The target is the antitoxin Xre/MbcA/ParS-like toxin-binding domain-containing protein from Micrococcales.

Target sequence: MRTDVVAAHADATRLDIHELVRILNENVGSTVVQAMTGTKDRGQPAKWARPDGPEPRHNTVNQLRLGYRVWHLLEQAEGPDVALAWLVGANPRLGERTPVSAVRDLDSADVIGAVLAFIDGSPAA

Starting minibinder sequence: MLTREEKLKILEKNIAKYAKKVQGEGLIELLKSIFDDKEYEKLKKNMKKNGFDLDKVGEPPKGEEEKNEYYQKFARLLDSFALNRR

Co-folded model of the target and the binder:
């Protein structure tokens, strides 16, 4: 049922934050995770990833969940190599910001729109 | 609808554009946004083998065409390394 699939997807975006960061670290690297949140501490993504690690602040949780959603959509549609390459390049739909920067700025509508346009095969002009 | 190959060409172009925009320190930040310390050192060795010395990343060629080719080469090598990452 379509409702089941939507609920499972919604549940995935509500993962325990420590587990979410662990998955992100493994798939896009802790340096990209650091950039998504703007933290100056290179070790912070690893600390967040531990089950007993510190809780990220509210704004940081929002950045991490948005980054996870964007990465997950890309990885499911295009695979992990394309997902990573997309995250770190200048994006015309984002005013030549990187998608990582748009996640950091919490520009949810813009970055979700850009990733969906890319998945649909629209030219990034 | 773009093919996967066409999407990869677009991504390569976008990476090159960002790398050219940020130059020097920004290029290192881009690489460190993608790779952890171990992978970064492997990438650095691989790029040097292929004629791109990351130790000189802050000094791109002066001509506009040569500069564009410099950043296109960077993007191709990065994309190739990332695709073979396992």
């Amino acid at each position: 049922m379509r409702t089941d699939v939507v609920a499972a997807h919604a549940d995935a975006t509500r993962l325990d934050i420590h587990e979410l960061v662990r998955i992100l670290n493994e798939n896009v690297g802790s340096t990209v995770v650091q950039a998504m949140t703007g933290t100056k501490d290179r070790g912070q993504p690893a600390k967040w990833a531990r089950p007993d690690g510190p809780e990220p602040r509210h704004n940081t949780v929002n950045q991490l969940r948005l980054g996870y959603r964007v990465w997950h959509l890309l990885e499911q549609a295009e695979g992990p190599d394309v997902a990573l390459a997309w995250l770190v390049g200048a994006n015309p739909r984002l005013g030549e910001r990187t998608p990582v920067s748009a996640v950091r700025d919490l520009d949810s509508a813009d970055v979700i729109g850009a990733v969906l346009a890319f998945i649909d095969g629209s030219p990034a002009a | 609808m773009l093919t996967r190959e066409e999407k990869l060409k677009i991504l390569e172009k976008n990476i090159a554009k960002y790398a050219k925009k940020v130059q020097g320190e920004g290029l290192i930040e881009l690489l460190k946004s993608i790779f952890d310390d171990k992978e970064y050192e492997k990438l650095k060795k691989n790029m040097k083998k292929n004629g791109f010395d990351l130790d000189k990343v802050g000094e791109p060629p002066k001509g506009e065409e040569e500069k564009n080719e410099y950043y296109q080469k960077f993007a191709r090598l990065l994309d190739s390394f990332a695709l073979n990452r396992r």

All structures and all statements about binding below derive from computed models of the interface, not from measurement.

The model suggests that I15F, in helix 1 of the binder, leaves affinity lower than that of the starting design. The isoleucine rests against target A85, whereas the phenylalanine variant cannot be placed reliably on the target. The ring may be too bulky for this spot, and the starting design remains the baseline.

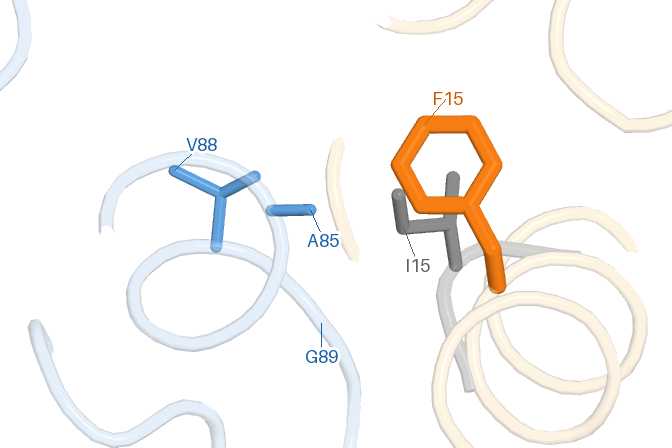
I15F, with the old side chain in gray, the new one in orange and target A85, V88 and G89 in blue. Each close-up shows one of several predicted models, with close polar atoms joined by dashes; a bond that most other predictions lack is treated as absent in the text.

K17W, also in helix 1, is predicted to make binding far worse and is not kept. The lysine lies against target A90 and forms a salt bridge with target E96. With tryptophan, no dependable binding arrangement emerges, so it is only an inference that a broad, rigid ring fits this target loop less well than a slender, flexible chain.

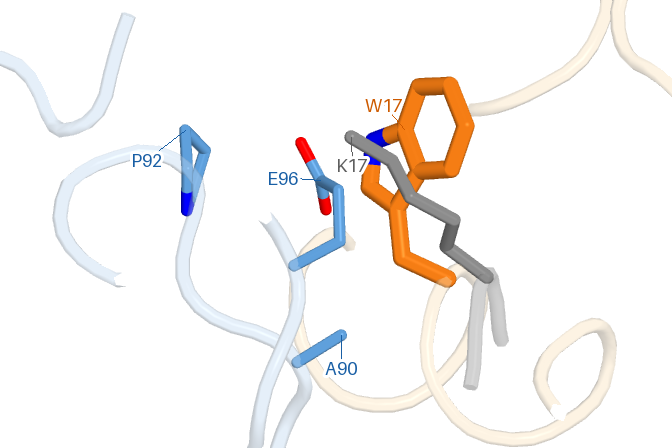
K17W beside target A90, P92 and E96.

Should A82I be made in binder helix 4, recognition of the target is expected to improve. Alanine makes no consistent contact, but isoleucine reaches D81, L84 and A85 on a target helix, while binder I15 shifts from target A85 to V88. The larger nonpolar side chain probably fills space that alanine leaves open. This variant becomes the baseline.

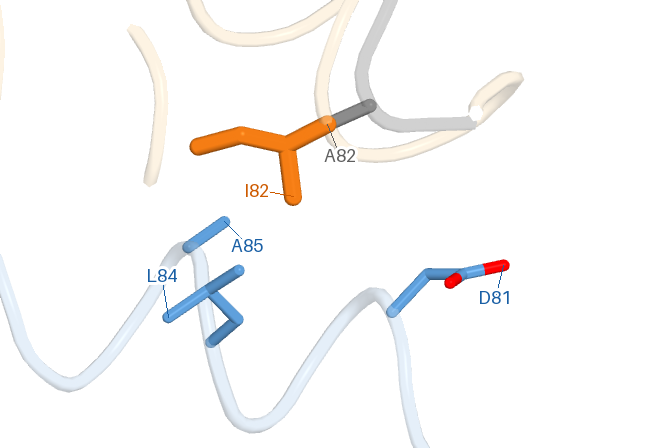
A82I with target D81, L84 and A85.

Should D36Y be adopted, the target is predicted to be held more weakly. The aspartate, in a binder loop, only grazes target T31, and tyrosine merely brushes target T31 and R42. These marginal contacts do not explain the loss, and the baseline keeps D36.

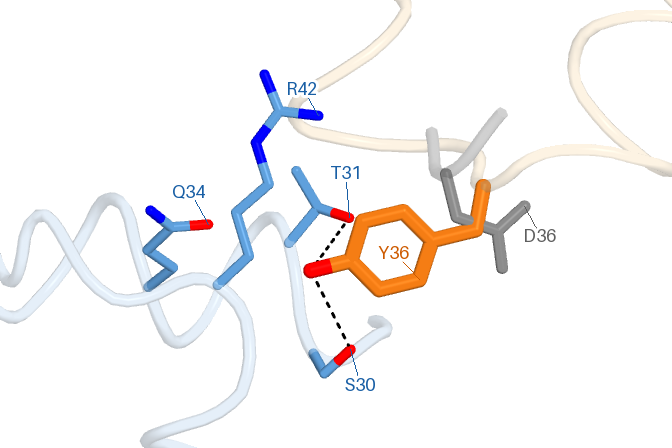
D36Y near target S30, T31, Q34 and R42.

The modelled interaction of the I15V variant loses strength against the baseline. In helix 1, isoleucine sits against target V88, whereas the shorter valine only skims target A85, G89 and A90. A backbone hydrogen bond between binder L2 and target G121 also disappears. Together with I15F, this suggests a site sensitive to size in both directions, and I15 stays.

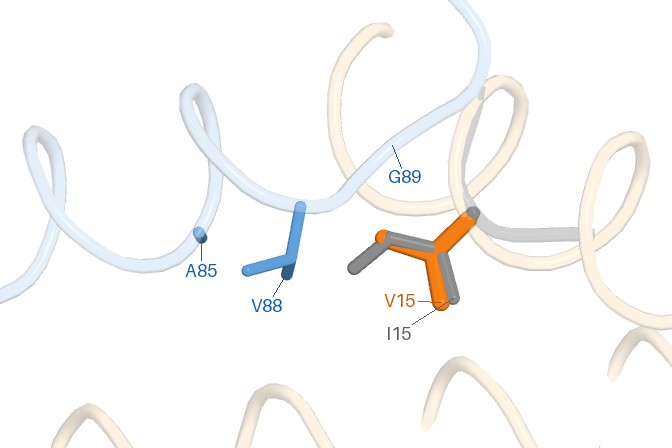
I15V with target A85, V88 and G89.

The model suggests that Y18Q, in helix 1, leaves affinity far higher than before. Tyrosine contacts target A90 and T98, while glutamine lies against target G89 and T98. Two nearby binder lysines also gain hydrogen bonds to the target backbone, K17 at A90 and K21 at E96. The slimmer, polar side chain may let this stretch of helix settle closer to the target loop. Y18Q joins A82I in the baseline.

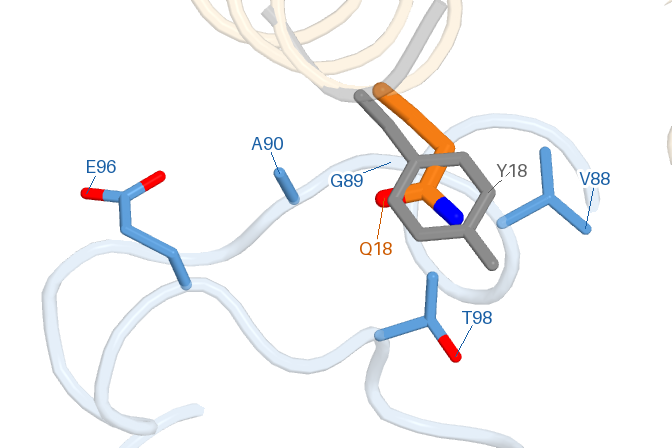
Y18Q among target V88, G89, A90, E96 and T98.

K7F is predicted to make the binder engage the target far less well. This helix 1 lysine forms a salt bridge with target E78, donates hydrogen bonds to the backbone of target F118 and I119, and leans on F118. Phenylalanine can supply none of the polar interactions, which plausibly explains why the variant has no trustworthy placement. K7 is retained.

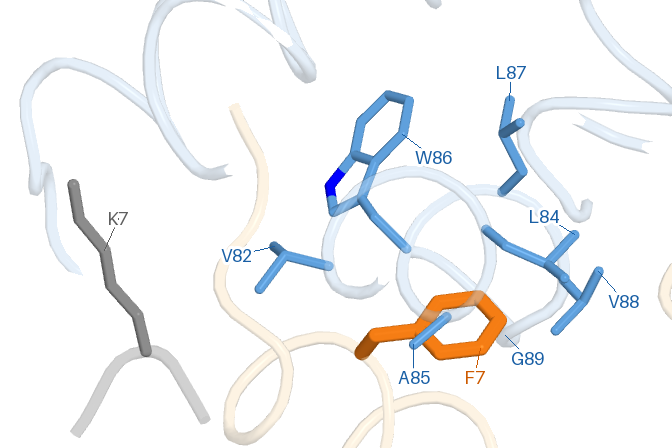
The K7F variant laid onto the earlier design's pose, with target V82 and L84 through G89.

Should F35H be made, in the binder loop after helix 2, recognition is expected to deteriorate sharply. Phenylalanine scarcely reaches target T31, and histidine has no lasting target contact. Elsewhere, binder I34 loses target V88 and binder I82 trades target A85 for D81, while binder I15 and L30 gain target A85 and V88, respectively. The effect is probably indirect, with a nonpolar residue here helping to support the binder's own shape. The substitution is dropped.

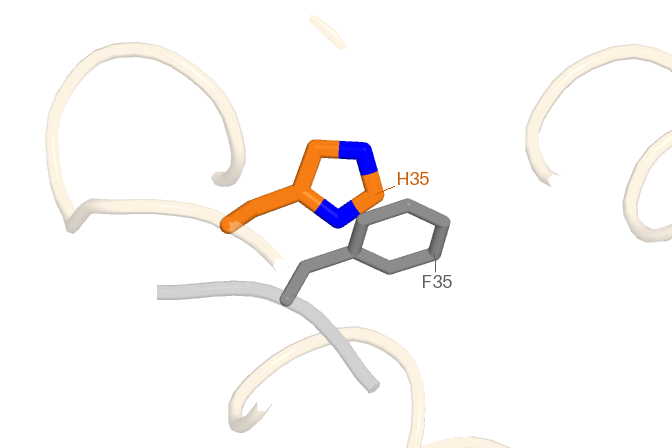
F35H, with the old binder laid onto the new pose and no target residue close enough to draw.

With R85N in helix 4, the target is predicted to be held about equally tightly. The arginine's salt bridge to target D81 is lost, and asparagine finds no regular partner. New hydrogen bonds link the backbone of binder I34 to target T31, and binder R86 to the backbone of target N27. Either these compensate or the salt bridge contributes little, and the baseline is unchanged.

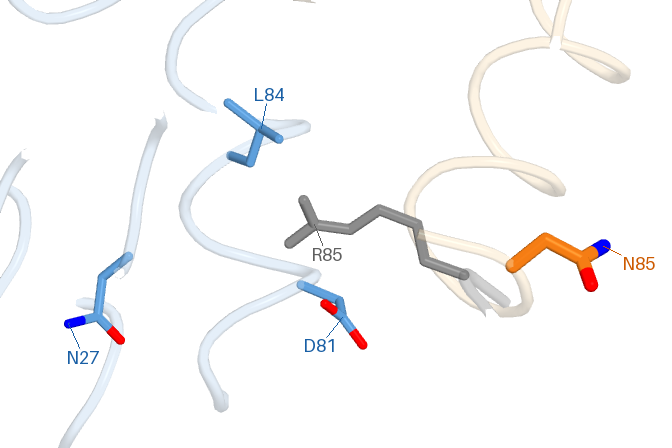
R85N with target N27, D81 and L84.

The computed interaction of the L83H variant is weaker than that of the baseline. Leucine, in helix 4, nestles against target D81 and V82, which histidine hardly reaches. Binder I15 gains contact with target A85, and target D81 gains both a contact with binder I82 and a salt bridge with binder R86. These apparently cannot replace the leucine's nonpolar fit, so L83 stays.

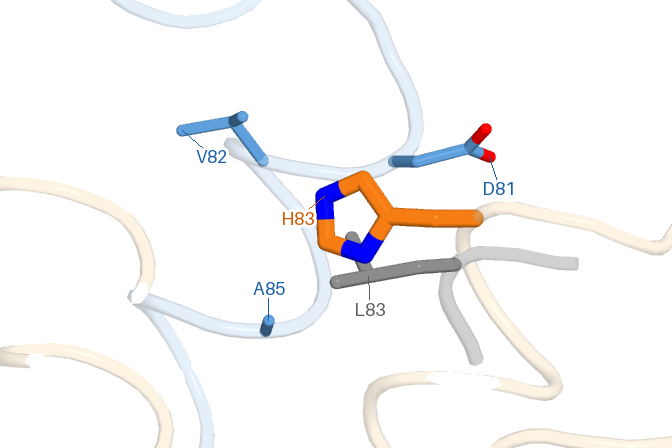
L83H beside target D81, V82 and A85.

The model suggests that L30Y, in binder helix 2, raises affinity for the target. In the current baseline the leucine has no persistent target contact. Tyrosine both rests against target V88 and forms a hydrogen bond to its backbone, and the backbone of binder D36 gains a hydrogen bond to target T31. The longer reach and terminal hydroxyl seem to suit a site that offers nonpolar surface beside accessible backbone. The baseline is now A82I/Y18Q/L30Y.

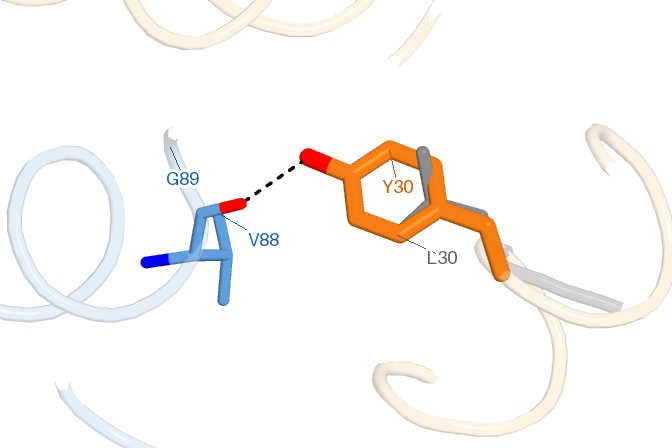
L30Y with target V88 and G89.

K17M is predicted to make little difference to binding and is not carried forward. Methionine keeps the contacts from helix 1 to target A90 and E96, but gives up the lysine's salt bridge and its hydrogen bond to the target backbone. Read alongside K17W, this suggests that a slim, flexible shape matters more here than charge.

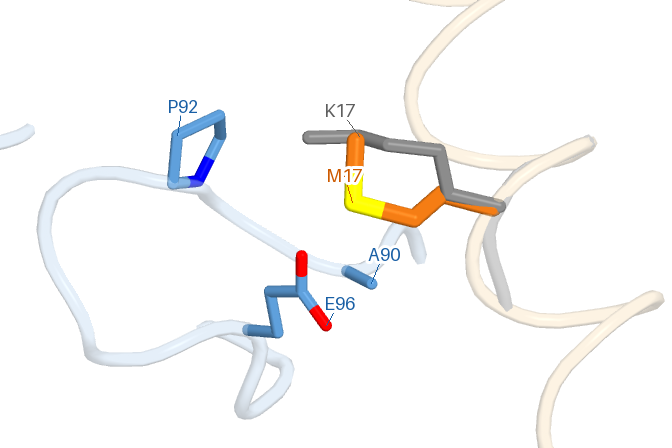
K17M near target A90, P92 and E96.

Should D79N be made in helix 4, recognition is expected to continue essentially unaltered. Aspartate and asparagine both make only glancing contact with target A85, and a new salt bridge between binder D37 and target R42 brings no evident benefit. The charge appears dispensable, though the baseline keeps D79.

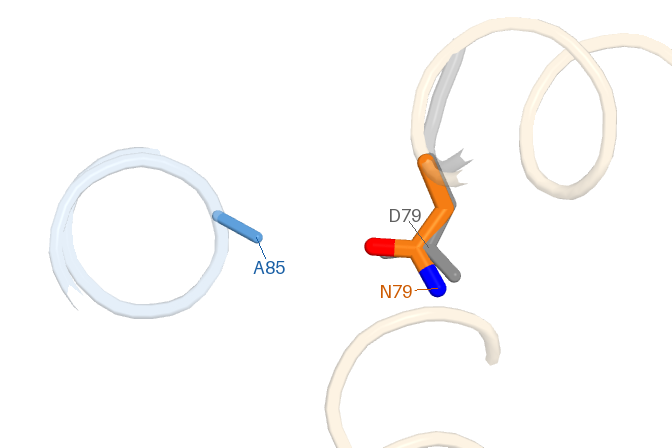
D79N beside target A85.

Should N14E be adopted in helix 1, the target is predicted to be held far more weakly. The asparagine fits against target G89 and A90, with a hydrogen bond between its own backbone and that of A90. Glutamate instead meets target P92, and the binder shifts on the target. Binder R4 loses its salt bridge to target E78, and binder K17 loses both its hydrogen bond to target A90 and its packing against target E96. A longer, charged side chain probably cannot be accommodated where the backbones approach so closely, and N14 is retained.

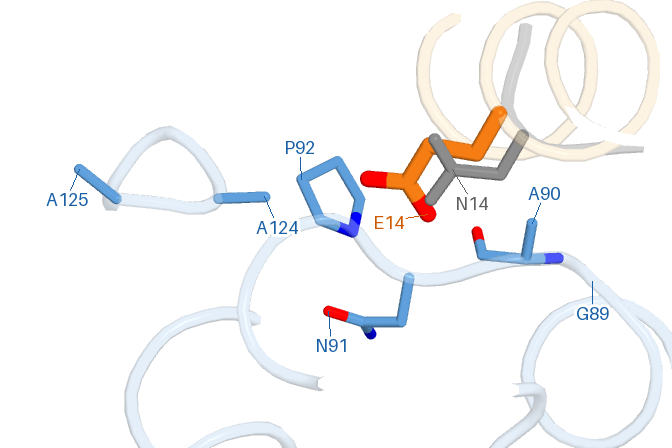
N14E with target G89, A90, N91, P92, A124 and A125.

The modelled interaction of the K32R variant keeps roughly the strength of the baseline. The helix 2 lysine is at the fringe of target T31 and R42, and arginine only grazes T31. This conservative exchange seems too peripheral to matter and is not kept.

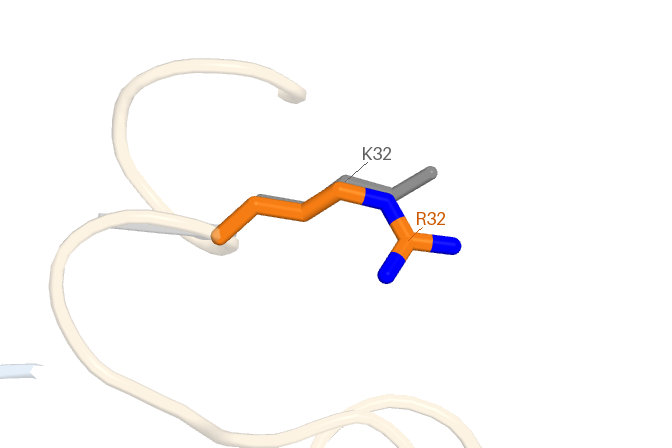
K32R, with no target residue near enough to be shown.

The model suggests that F35L leaves affinity about where it was. In this binder loop, phenylalanine brushes target T31 and R42, and leucine brushes T31 alone. The contrast with F35H, although that variant has an earlier baseline, suggests that hydrophobic character matters more than a ring. F35 remains in place.

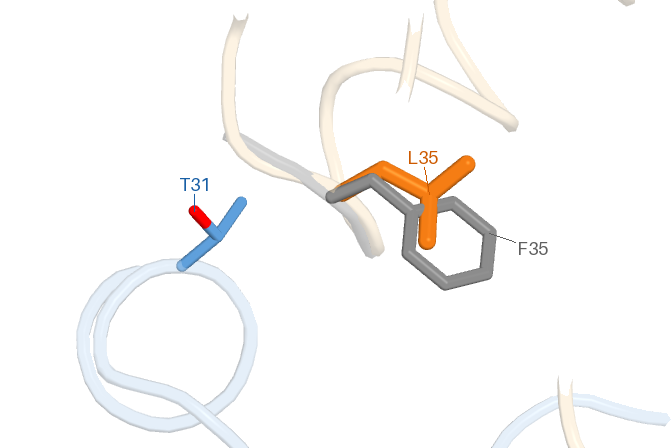
F35L near target T31.

With I82L, the binder is predicted to bind much as before. Both side chains extend from helix 4 to target L84 and A85, and binder L2 picks up a contact with target P123. The patch appears to accept either branching pattern, and the baseline keeps I82.

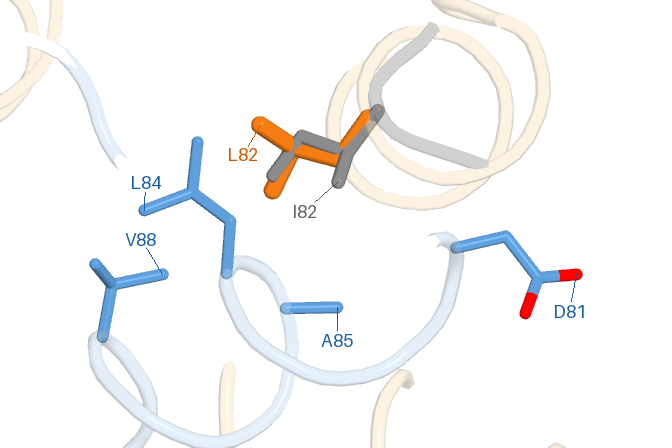
I82L with target D81, L84, A85 and V88.

Should I34T be made in helix 2, recognition is expected to stay about the same. Isoleucine presses against target V88, whereas threonine makes only faint contact with target T31, V32, L84 and V88. Binder I15 gains target A85, and binder M1 loses target D120. Close packing at this position seems unnecessary in this baseline, but the substitution is not carried forward.

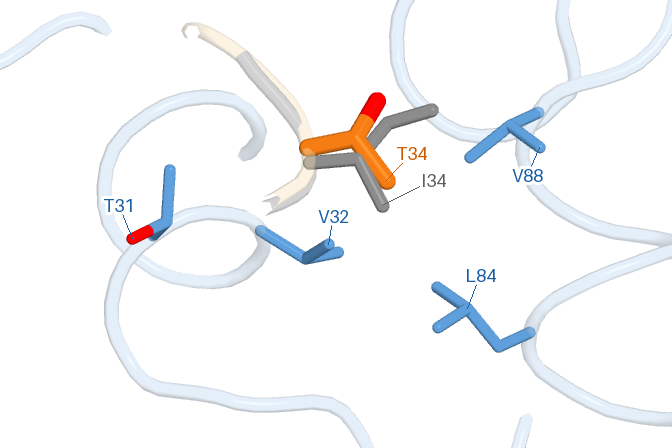
I34T among target T31, V32, L84 and V88.

The best variant of the series is A82I/Y18Q/L30Y, which has a confidently modelled interface and is predicted to bind far better than the starting design.

Its sequence is: MLTREEKLKILEKNIAKQAKKVQGEGLIEYLKSIFDDKEYEKLKKNMKKNGFDLDKVGEPPKGEEEKNEYYQKFARLLDSFILNRR

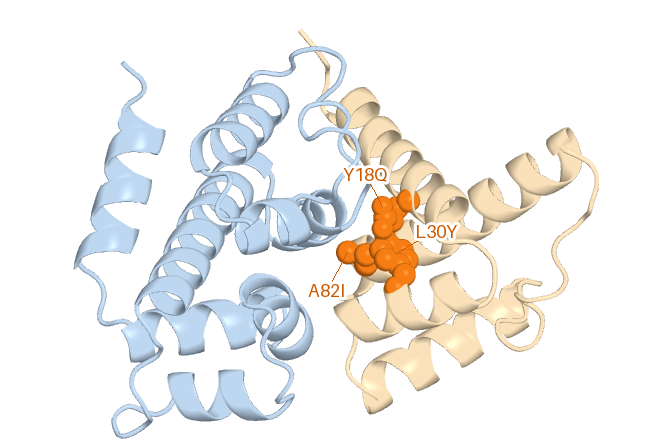
The whole final complex, with the target in pale blue, the binder in pale orange and the side chains of A82I/Y18Q/L30Y as orange spheres.

The predictions favor a binder whose helix 1 carries much of the interface. Binder position 7 calls for a residue like lysine, able to pair with target E78 and bond to the backbone of target F118 and I119. Binder L11, though never varied, covers the nonpolar patch of target V82, A85, W86 and F118. Along the target surface from V88 to T98, the preferred binder residues are a compact asparagine at 14, isoleucine at 15, a slender lysine or methionine at 17, and glutamine rather than tyrosine at 18. From the other helices, the models favor a tyrosine at binder position 30 that reaches the backbone of target V88, with isoleucine or leucine at 82 and leucine at 83 against the target helix bearing D81 to A85. Binder position 35 is best kept hydrophobic despite its minimal contact.

The same predictions argue against large aromatic residues at binder positions 7, 15, 17 and 36, valine at 15, glutamate at 14, and histidine at 35 or 83. Binder positions 32, 34, 79 and 85 each tolerate the one substitution tried, and appear to leave the most room for variation.